The target is an archaeal DJ-1/PfpI domain-containing protein: MRMLIFLPPVDFREESLSTLKLFFDRWGIGYSTTSYTKSECRGKHGASVKPDVHTANVDVHDYDGIVFLDGDGVDTSRLYEFRPLLDLAMVFDNAGKQIWAIGNAVKIVARANIIKGKELSMPKNEETLRLVRLFHGEPSPSSYKISGNLVTISSGPAIESSIDSILSDLNIK

The starting design is a helical minibinder of 64 residues: MKNLDEMTDEELEALIDQVADEGNKERVDEAYYEFGEASGGLSSEKFKKAFTEFKKELLKELLQ

Computed backbone of the complex, before any changes:
Amino acid sequence: MRMLIFLPPVDFREESLSTLKLFFDRWGIGYSTTSYTKSECRGKHGASVKPDVHTANVDVHDYDGIVFLDGDGVDTSRLYEFRPLLDLAMVFDNAGKQIWAIGNAVKIVARANIIKGKELSMPKNEETLRLVRLFHGEPSPSSYKISGNLVTISSGPAIESSIDSILSDLNIK
Amino acid sequence: MKNLDEMTDEELEALIDQVADEGNKERVDEAYYEFGEASGGLSSEKFKKAFTEFKKELLKELLQ
């Protein structure tokens, strides 16, 4: 199994990335990083990560799913308005691939219009709730939710307590 | 149809989606990636202003 992790170009949540890498390594899940910057992505606390592949060069058939990582950069760079990123989400969804959204990155999958009729976990704030309802998603109070190919985790801090259950429920090992 | 300067960001986005779906997808994608590269390093306030202007300029190009 191989996952593609999308990093906000600026202010991604470093702890979310390192937690995902730790658990993916433990479960034997391969991963690559992607973003739309040619330079390095910058985490909130100064980490620097050069994406393995630019989003324009992603081949969906190389991956079993995509993870949209959380962080302040989702909001400050208005990533849920960045059309090629929304298209990337739709391409993975149309191919029946796993779609994971963490915390405020749920706004990306909502705006990509791939959440209709699906329950999802999300941060509890008015903006996120408005978008989720506008795109006909169904908010859940759970820390995570699996709805077909859509996996949502309510926040970056919730990854550590949720990811083993998620991977077990998806029948990965 | 509203003047582009009178449209909200949501309205601009919806119109860009429509225009892209009408056979302009390649040009729209190219423009967004060009903006993504050019806007690196902008403060959040400058980014929001630049992004709104980018959407308007792209629509002016495509709607001619």

The site on the target combines basic residues (Lys38, Arg78, Arg83, Arg111, Arg130), acidic ones (Glu81, Asp87) and a less polar patch formed by Tyr36, His54, Thr55, Ala56, Phe82 and Pro84. All structures and binding effects described here are computed, not measured. Each variant is built on and compared with the parent, the best design so far. Mutations are always in the binder, and target residues are marked as such.

## Variant 1: Ala20 to Trp

Ala20, in helix 1, only grazes target Arg83. Replacing it with Trp is predicted to be beneficial, and the variant becomes the parent.

The indole packs against target Asp87 and Met90 and hydrogen-bonds to that aspartate. Salt bridges from binder Asp21 to target Arg83 and from binder Lys25 to target Asp87 disappear, but covering surface that alanine cannot reach probably more than compensates.

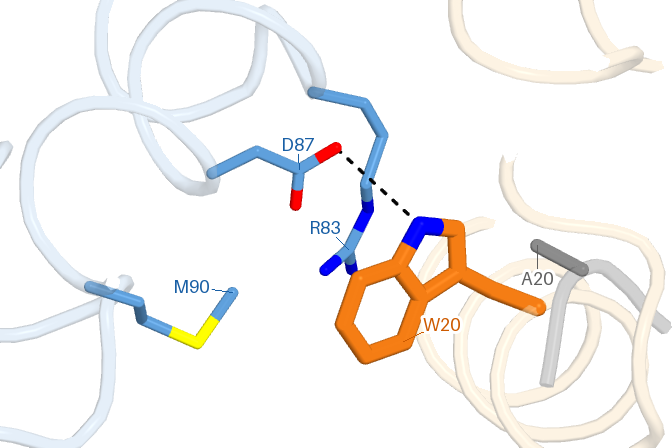
Ala20 to Trp near target Arg83, Asp87 and Met90, with the old side chain gray, the new one orange and target residues blue. Here and below, any dashes link polar atoms that lie close in one sampled model; some don't hold up in repeat predictions, and the text doesn't count them.

## Variant 2: Asp29 to Ile, Tyr32 to Glu

In helix 2, Asp29 rests on target Pro84, near the like charge of target Asp87, while Tyr32 lies across target Phe82, Arg83 and Pro84. The double mutant ranks far lower than the parent.

Ile29 still touches the proline. Glu32 keeps the tyrosine's neighbors and adds a salt bridge and a hydrogen bond to the side chain and backbone of target Arg83, respectively. A carboxylate may be a poor substitute for a ring on this largely nonpolar surface, although the two mutations cannot be separated.

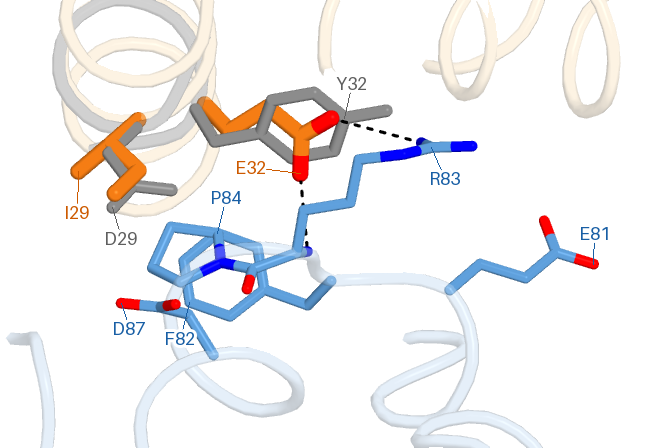
Tyr32 to Glu and Asp29 to Ile, with target Glu81, Phe82, Arg83, Pro84 and Asp87.

## Variant 3: Tyr33 to Arg

Tyr33, in helix 2, nestles among target Tyr36, His54, Thr55, Ala56, Phe82 and Pro84, hydrogen-bonding to target Thr55 and the backbone of target Ala56. With Arg here, the design is expected to be a much weaker binder.

No reliable bound structure emerges. Presumably a flexible, charged chain cannot fill the space that the ring occupies.

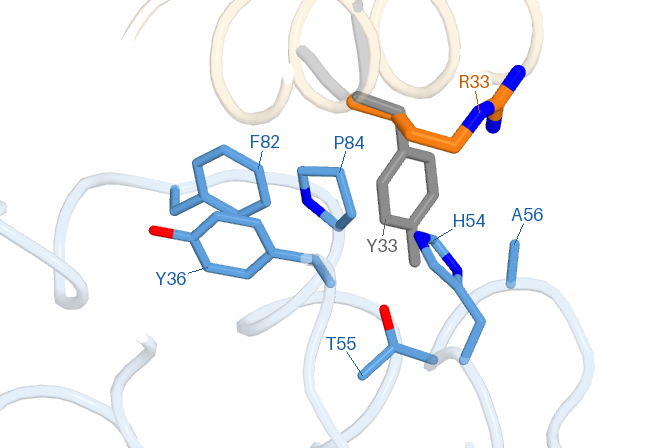
Tyr33 to Arg, overlaid on the parent's pose, with target Tyr36, His54, Thr55, Ala56, Phe82 and Pro84.

## Variant 4: Tyr33 to Gln

The same tyrosine, with its ring packing and its hydrogen bonds to target Thr55 and Ala56, now becomes an uncharged amide. The mutation is predicted to be strongly deleterious.

Again the binder's placement is uncertain. Glutamine can form hydrogen bonds but is shorter and lacks an aromatic face, so charge alone is unlikely to explain the arginine result.

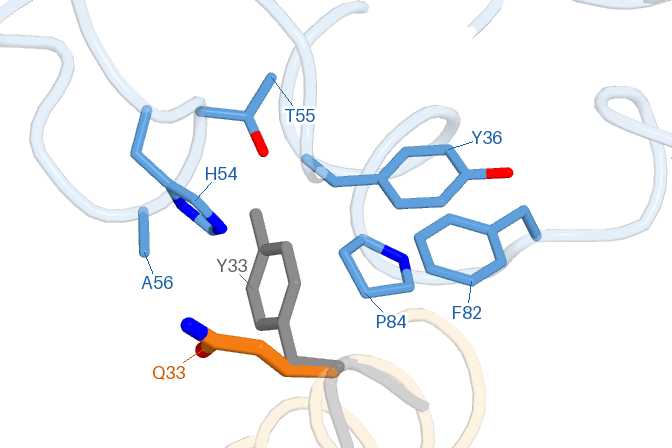
Tyr33 to Gln on the parent's pose, surrounded by target Tyr36, His54, Thr55, Ala56, Phe82 and Pro84.

## Variant 5: Glu13 to Asp, Lys48 to Asp

Glu13, in helix 1, forms a salt bridge with target Arg83 but also presses against the like-charged target Glu81. Lys48, in helix 3, brushes target Arg78. This variant ranks far higher and takes over as the parent.

Asp48 forms a salt bridge with target Arg78, putting an opposite charge where there was a like one. The shorter Asp13 loses its predecessor's packing and salt bridge, though it remains near target Glu81, and binder Asp17 gains a salt bridge to target Arg111. Better charge matching is a plausible explanation, but the gain belongs to the pair.

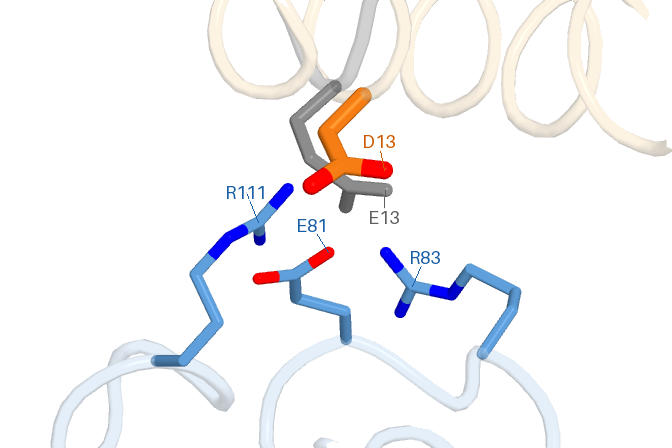
Glu13 to Asp, with target Glu81, Arg83 and Arg111.

## Variant 6: Tyr33 to Lys

In the new parent, Tyr33 still sits between target Tyr36 and Pro84, with both hydrogen bonds intact. The lysine variant is expected to bind far more weakly.

It yields no dependable pose. Like Arg and Gln, Lys lacks a ring with a polar tip, the combination this pocket seems to prefer.

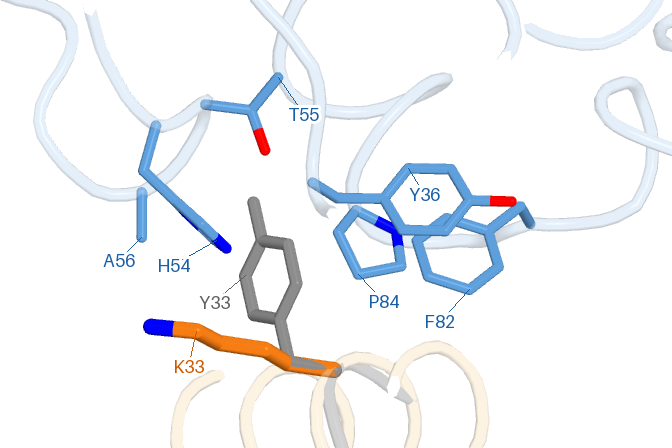
Tyr33 to Lys, superimposed on the parent's pose, with target Tyr36, His54, Thr55, Ala56, Phe82 and Pro84.

## Variant 7: Tyr32 to Leu

Tyr32 covers target Phe82, Arg83 and Pro84, and this time it is mutated alone. Leucine puts the design far lower in the ranking.

The complex cannot be modelled with confidence. Hydrophobicity is apparently not enough, perhaps because a branched side chain cannot reproduce the ring's flat contact.

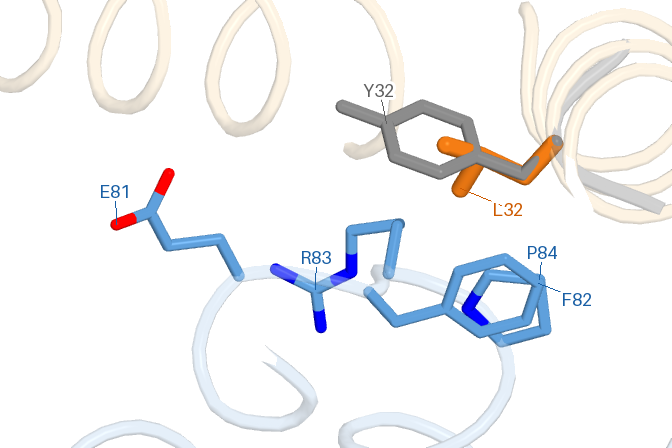
Tyr32 to Leu, placed on the parent's pose beside target Glu81, Phe82, Arg83 and Pro84.

## Variant 8: Asp13 to Trp

The only notable contact of Asp13 is its proximity to the like charge of target Glu81. Exchanging it for Trp is predicted to be highly deleterious.

The indole packs on target Glu81, Leu86 and Arg111. However, binder Asp17 loses its salt bridge to target Arg111, and binder Glu10 switches from target Arg130 to that arginine. The new bulk may disturb the surrounding charge network more than its packing helps.

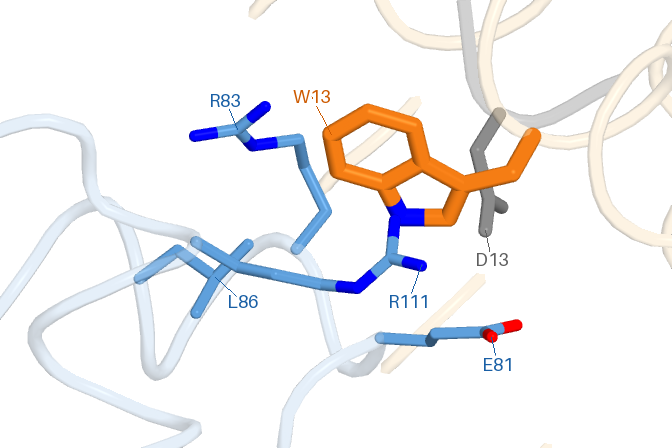
Asp13 to Trp among target Glu81, Arg83, Leu86 and Arg111.

## Variant 9: Glu37 to Ile

Glu37, in helix 2, packs against target Lys38. A much weaker binder is expected when Ile takes its place.

No convincing pose is found. Although the glutamate forms no salt bridge, its charge may still complement the lysine, and a beta-branched residue is also less suited to a helix.

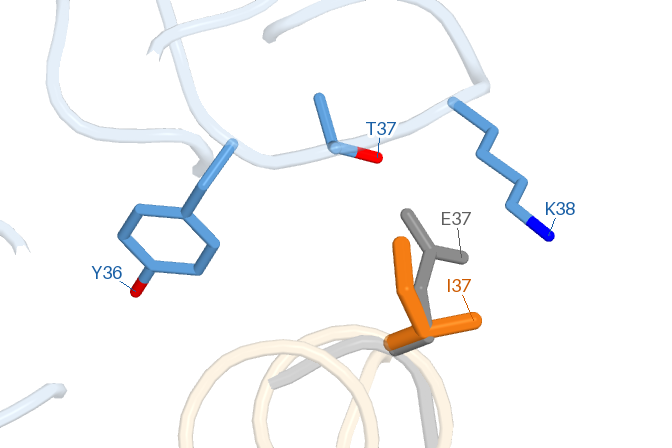
Glu37 to Ile, overlaid on the parent's pose, with target Tyr36, Thr37 and Lys38.

## Variant 10: Phe51 to Lys, Lys55 to Tyr

In helix 3, Phe51 lies against target Arg78 and Glu81, while Lys55 forms a salt bridge with that glutamate, close to the arginine's like charge. Together the mutations rank far lower.

Lys51 inherits the charge interactions of Lys55, and Tyr55 makes no lasting contact. New polar contacts appear elsewhere, but the salt bridges from binder Asp9 to target Arg78 and binder Glu10 to target Arg130 vanish. Losing the phenyl packing is a likely cost, though neither mutation is isolated.

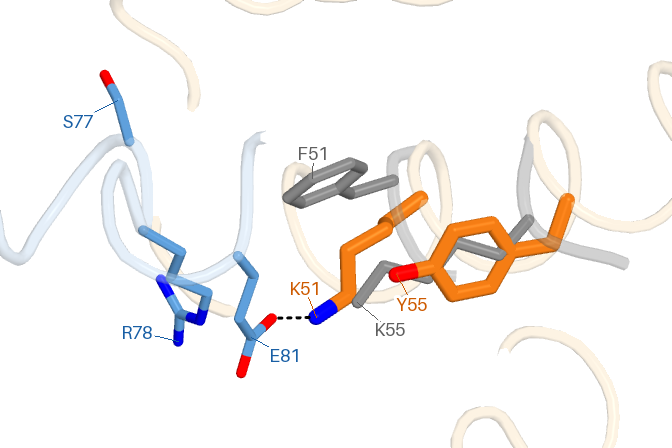
Phe51 to Lys and Lys55 to Tyr, with target Ser77, Arg78 and Glu81.

## Variant 11: Asp29 to Leu

Asp29 touches target Pro84 while holding its negative charge near target Asp87. The leucine variant is expected to be a stronger binder and is carried forward as the parent.

Leu29 keeps the proline contact without the repulsion, which probably outweighs the loss of the hydrogen bond from binder Trp20 to target Asp87. This casts suspicion on Glu32 in variant 2, although Ile and Leu need not behave alike at position 29.

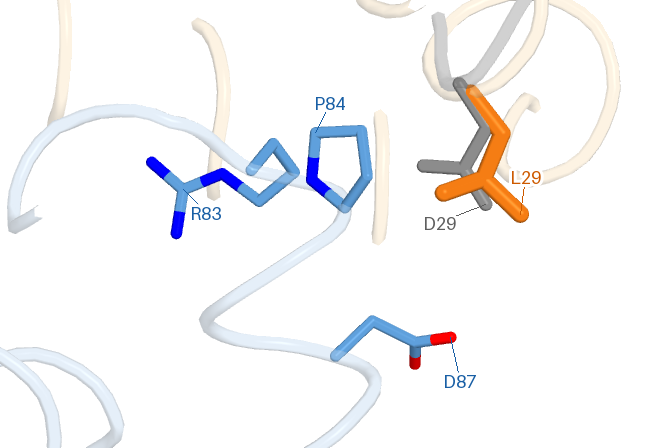
Asp29 to Leu beside target Arg83, Pro84 and Asp87.

## Variant 12: Asp13 to Ser

Asp13 still sits near the like-charged target Glu81, and Ser offers a small, uncharged replacement. The prediction is that this mutation is strongly deleterious.

Ser13 hydrogen-bonds to target Glu81, so the local contacts look improved and do not explain the result. Since both Ser and Trp remove a negative charge, longer-range attraction to the target's arginines may matter here.

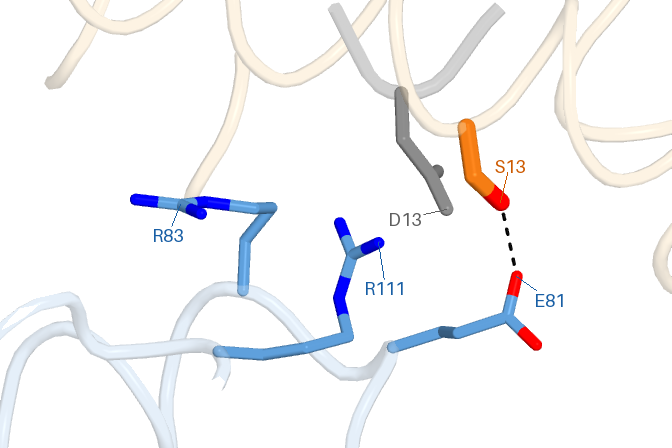
Asp13 to Ser, with target Glu81, Arg83 and Arg111.

## Variant 13: Glu37 to Gly, Asp48 to Asn

Glu37 leans on target Lys38, and Asp48 holds target Arg78 through a salt bridge and a backbone hydrogen bond. Compared with the parent, this variant ranks much lower.

The binder shifts on the target. Gly37 has no stable contact, and Asn48 retains only a hydrogen bond to the arginine. Removing two acids that face basic residues could explain the drop, as could glycine loosening the helix.

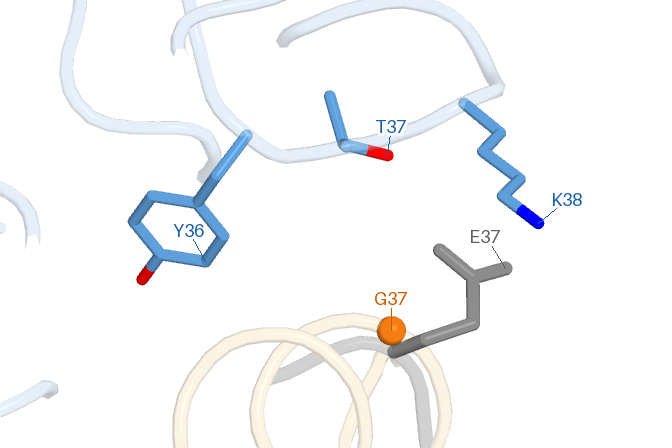
Glu37 to Gly near target Tyr36, Thr37 and Lys38.

## Variant 14: Tyr32 to Trp

Here the ring of Tyr32, which spans target Phe82, Arg83 and Pro84, is exchanged for a larger one. The result is expected to be a far weaker binder.

Trp32 touches the same residues, and binder Ile16 now packs on target Arg83. Yet binder Asp9 and Glu10 lose their salt bridges to target Arg78 and Arg130. The indole may nudge helix 1 out of place. Taken with Leu and Glu, this suggests that tyrosine's size and shape both matter.

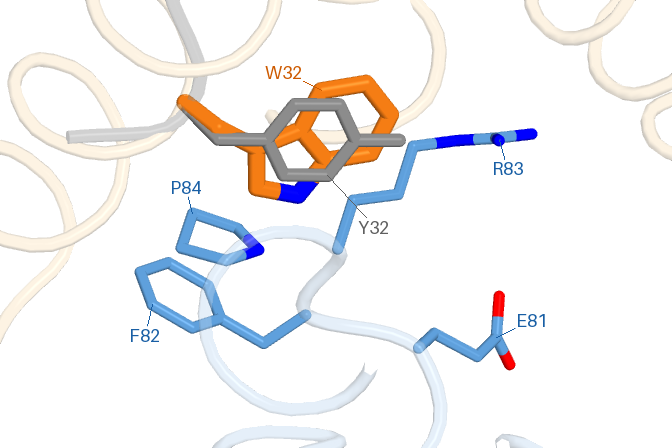
Tyr32 to Trp against target Glu81, Phe82, Arg83 and Pro84.

## Variant 15: Ile16 to Gln, Glu37 to Arg

Ile16, in helix 1, has no persistent target contact, whereas Glu37 packs on target Lys38. The combination is predicted to be severely deleterious.

The binder finds no well-defined position. Arg37 would bring a positive charge beside the lysine, consistent with the declines in the other variants lacking this glutamate. Gln16 might also weaken the binder's own packing, so the cause remains open.

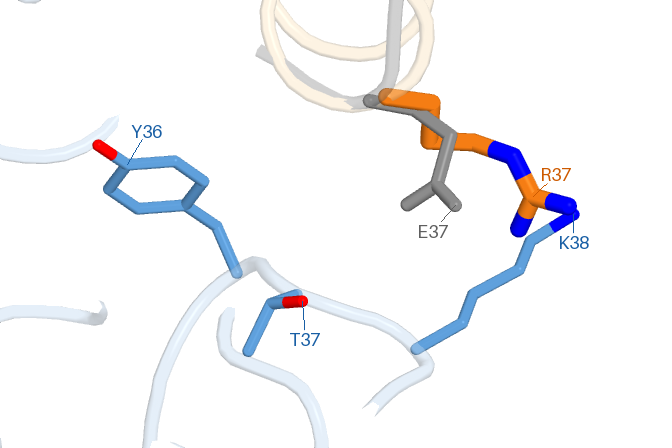
Glu37 to Arg, laid onto the parent's pose, with target Tyr36, Thr37 and Lys38.

## Variant 16: Thr52 to Glu

Thr52, in helix 3, makes only glancing contact with target Arg78. With Glu in its place, the design ranks far lower.

Glu52 does not settle on any target residue, and binder Asp13 gains a backbone hydrogen bond with target Arg83. These contacts leave the drop unexplained, but an acid placed near an arginine does not guarantee a salt bridge.

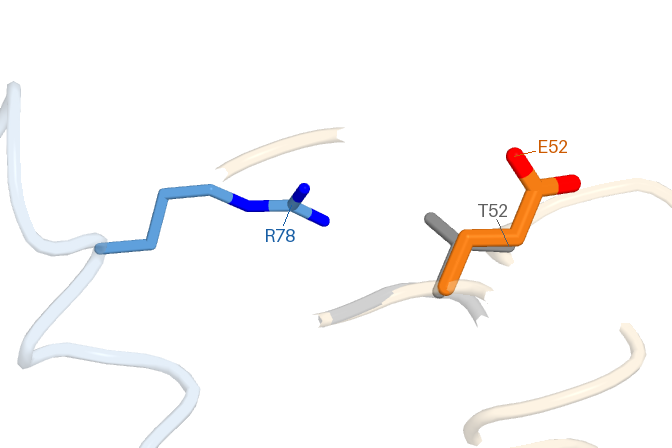
Thr52 to Glu near target Arg78.

## Variant 17: Glu10 to Asp, Asp17 to Glu

Along helix 1, Glu10 forms a salt bridge with target Arg130, and Asp17 bridges target Arg83 and Arg111. Swapping their lengths is predicted to be roughly neutral, and the parent is retained.

Asp10 pairs with both target Arg111 and Arg130, while Glu17 keeps only slight contact with target Arg83. That arginine packs against binder Ile16 instead of Trp20. Net charge is unchanged, and the gains and losses may simply cancel.

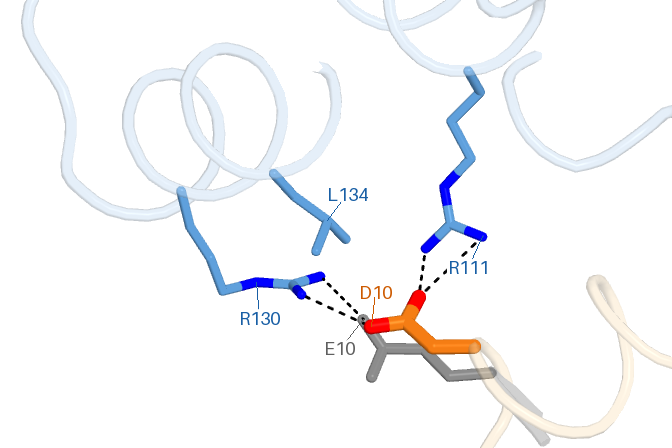
Glu10 to Asp, with target Arg111, Arg130 and Leu134.

## The final design and what the target wants

The best design is variant 11, which carries Glu13 to Asp, Ala20 to Trp, Asp29 to Leu and Lys48 to Asp. It ranks far higher than the starting design, and its interface is modelled with confidence.

Its sequence is: MKNLDEMTDEELDALIDQVWDEGNKERVLEAYYEFGEASGGLSSEKFDKAFTEFKKELLKELLQ

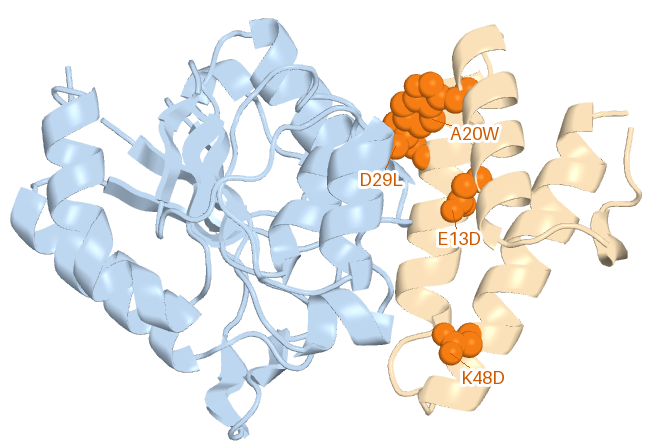
The final complex, with the target pale blue, the binder pale orange and side chains that differ from the start as orange spheres.

The predictions favor an aromatic center on helix 2, with Tyr33 in the pocket around target Thr55 and Ala56, and Tyr32 across target Phe82, Arg83 and Pro84. Neither tolerates the replacements tried. Nearby, they favor a large ring at position 20, against target Arg83 and Asp87, and nonpolar Leu at position 29, on target Pro84.

Around this center, they favor acids facing the target's basic residues: binder positions 9 and 48 at Arg78, 10 and 17 along Arg83, Arg111 and Arg130, and 37 at Lys38. Asp13 is worth keeping despite its like-charged neighbor. So are Phe51 and Lys55 at target Glu81, although they are tested only together.

The computed results argue against an acid at position 29 or 52, an uncharged residue at 13, and extra bulk at 13 or 32. A new hydrogen bond or salt bridge is not enough to justify a mutation, whose effect must be judged across the whole interface.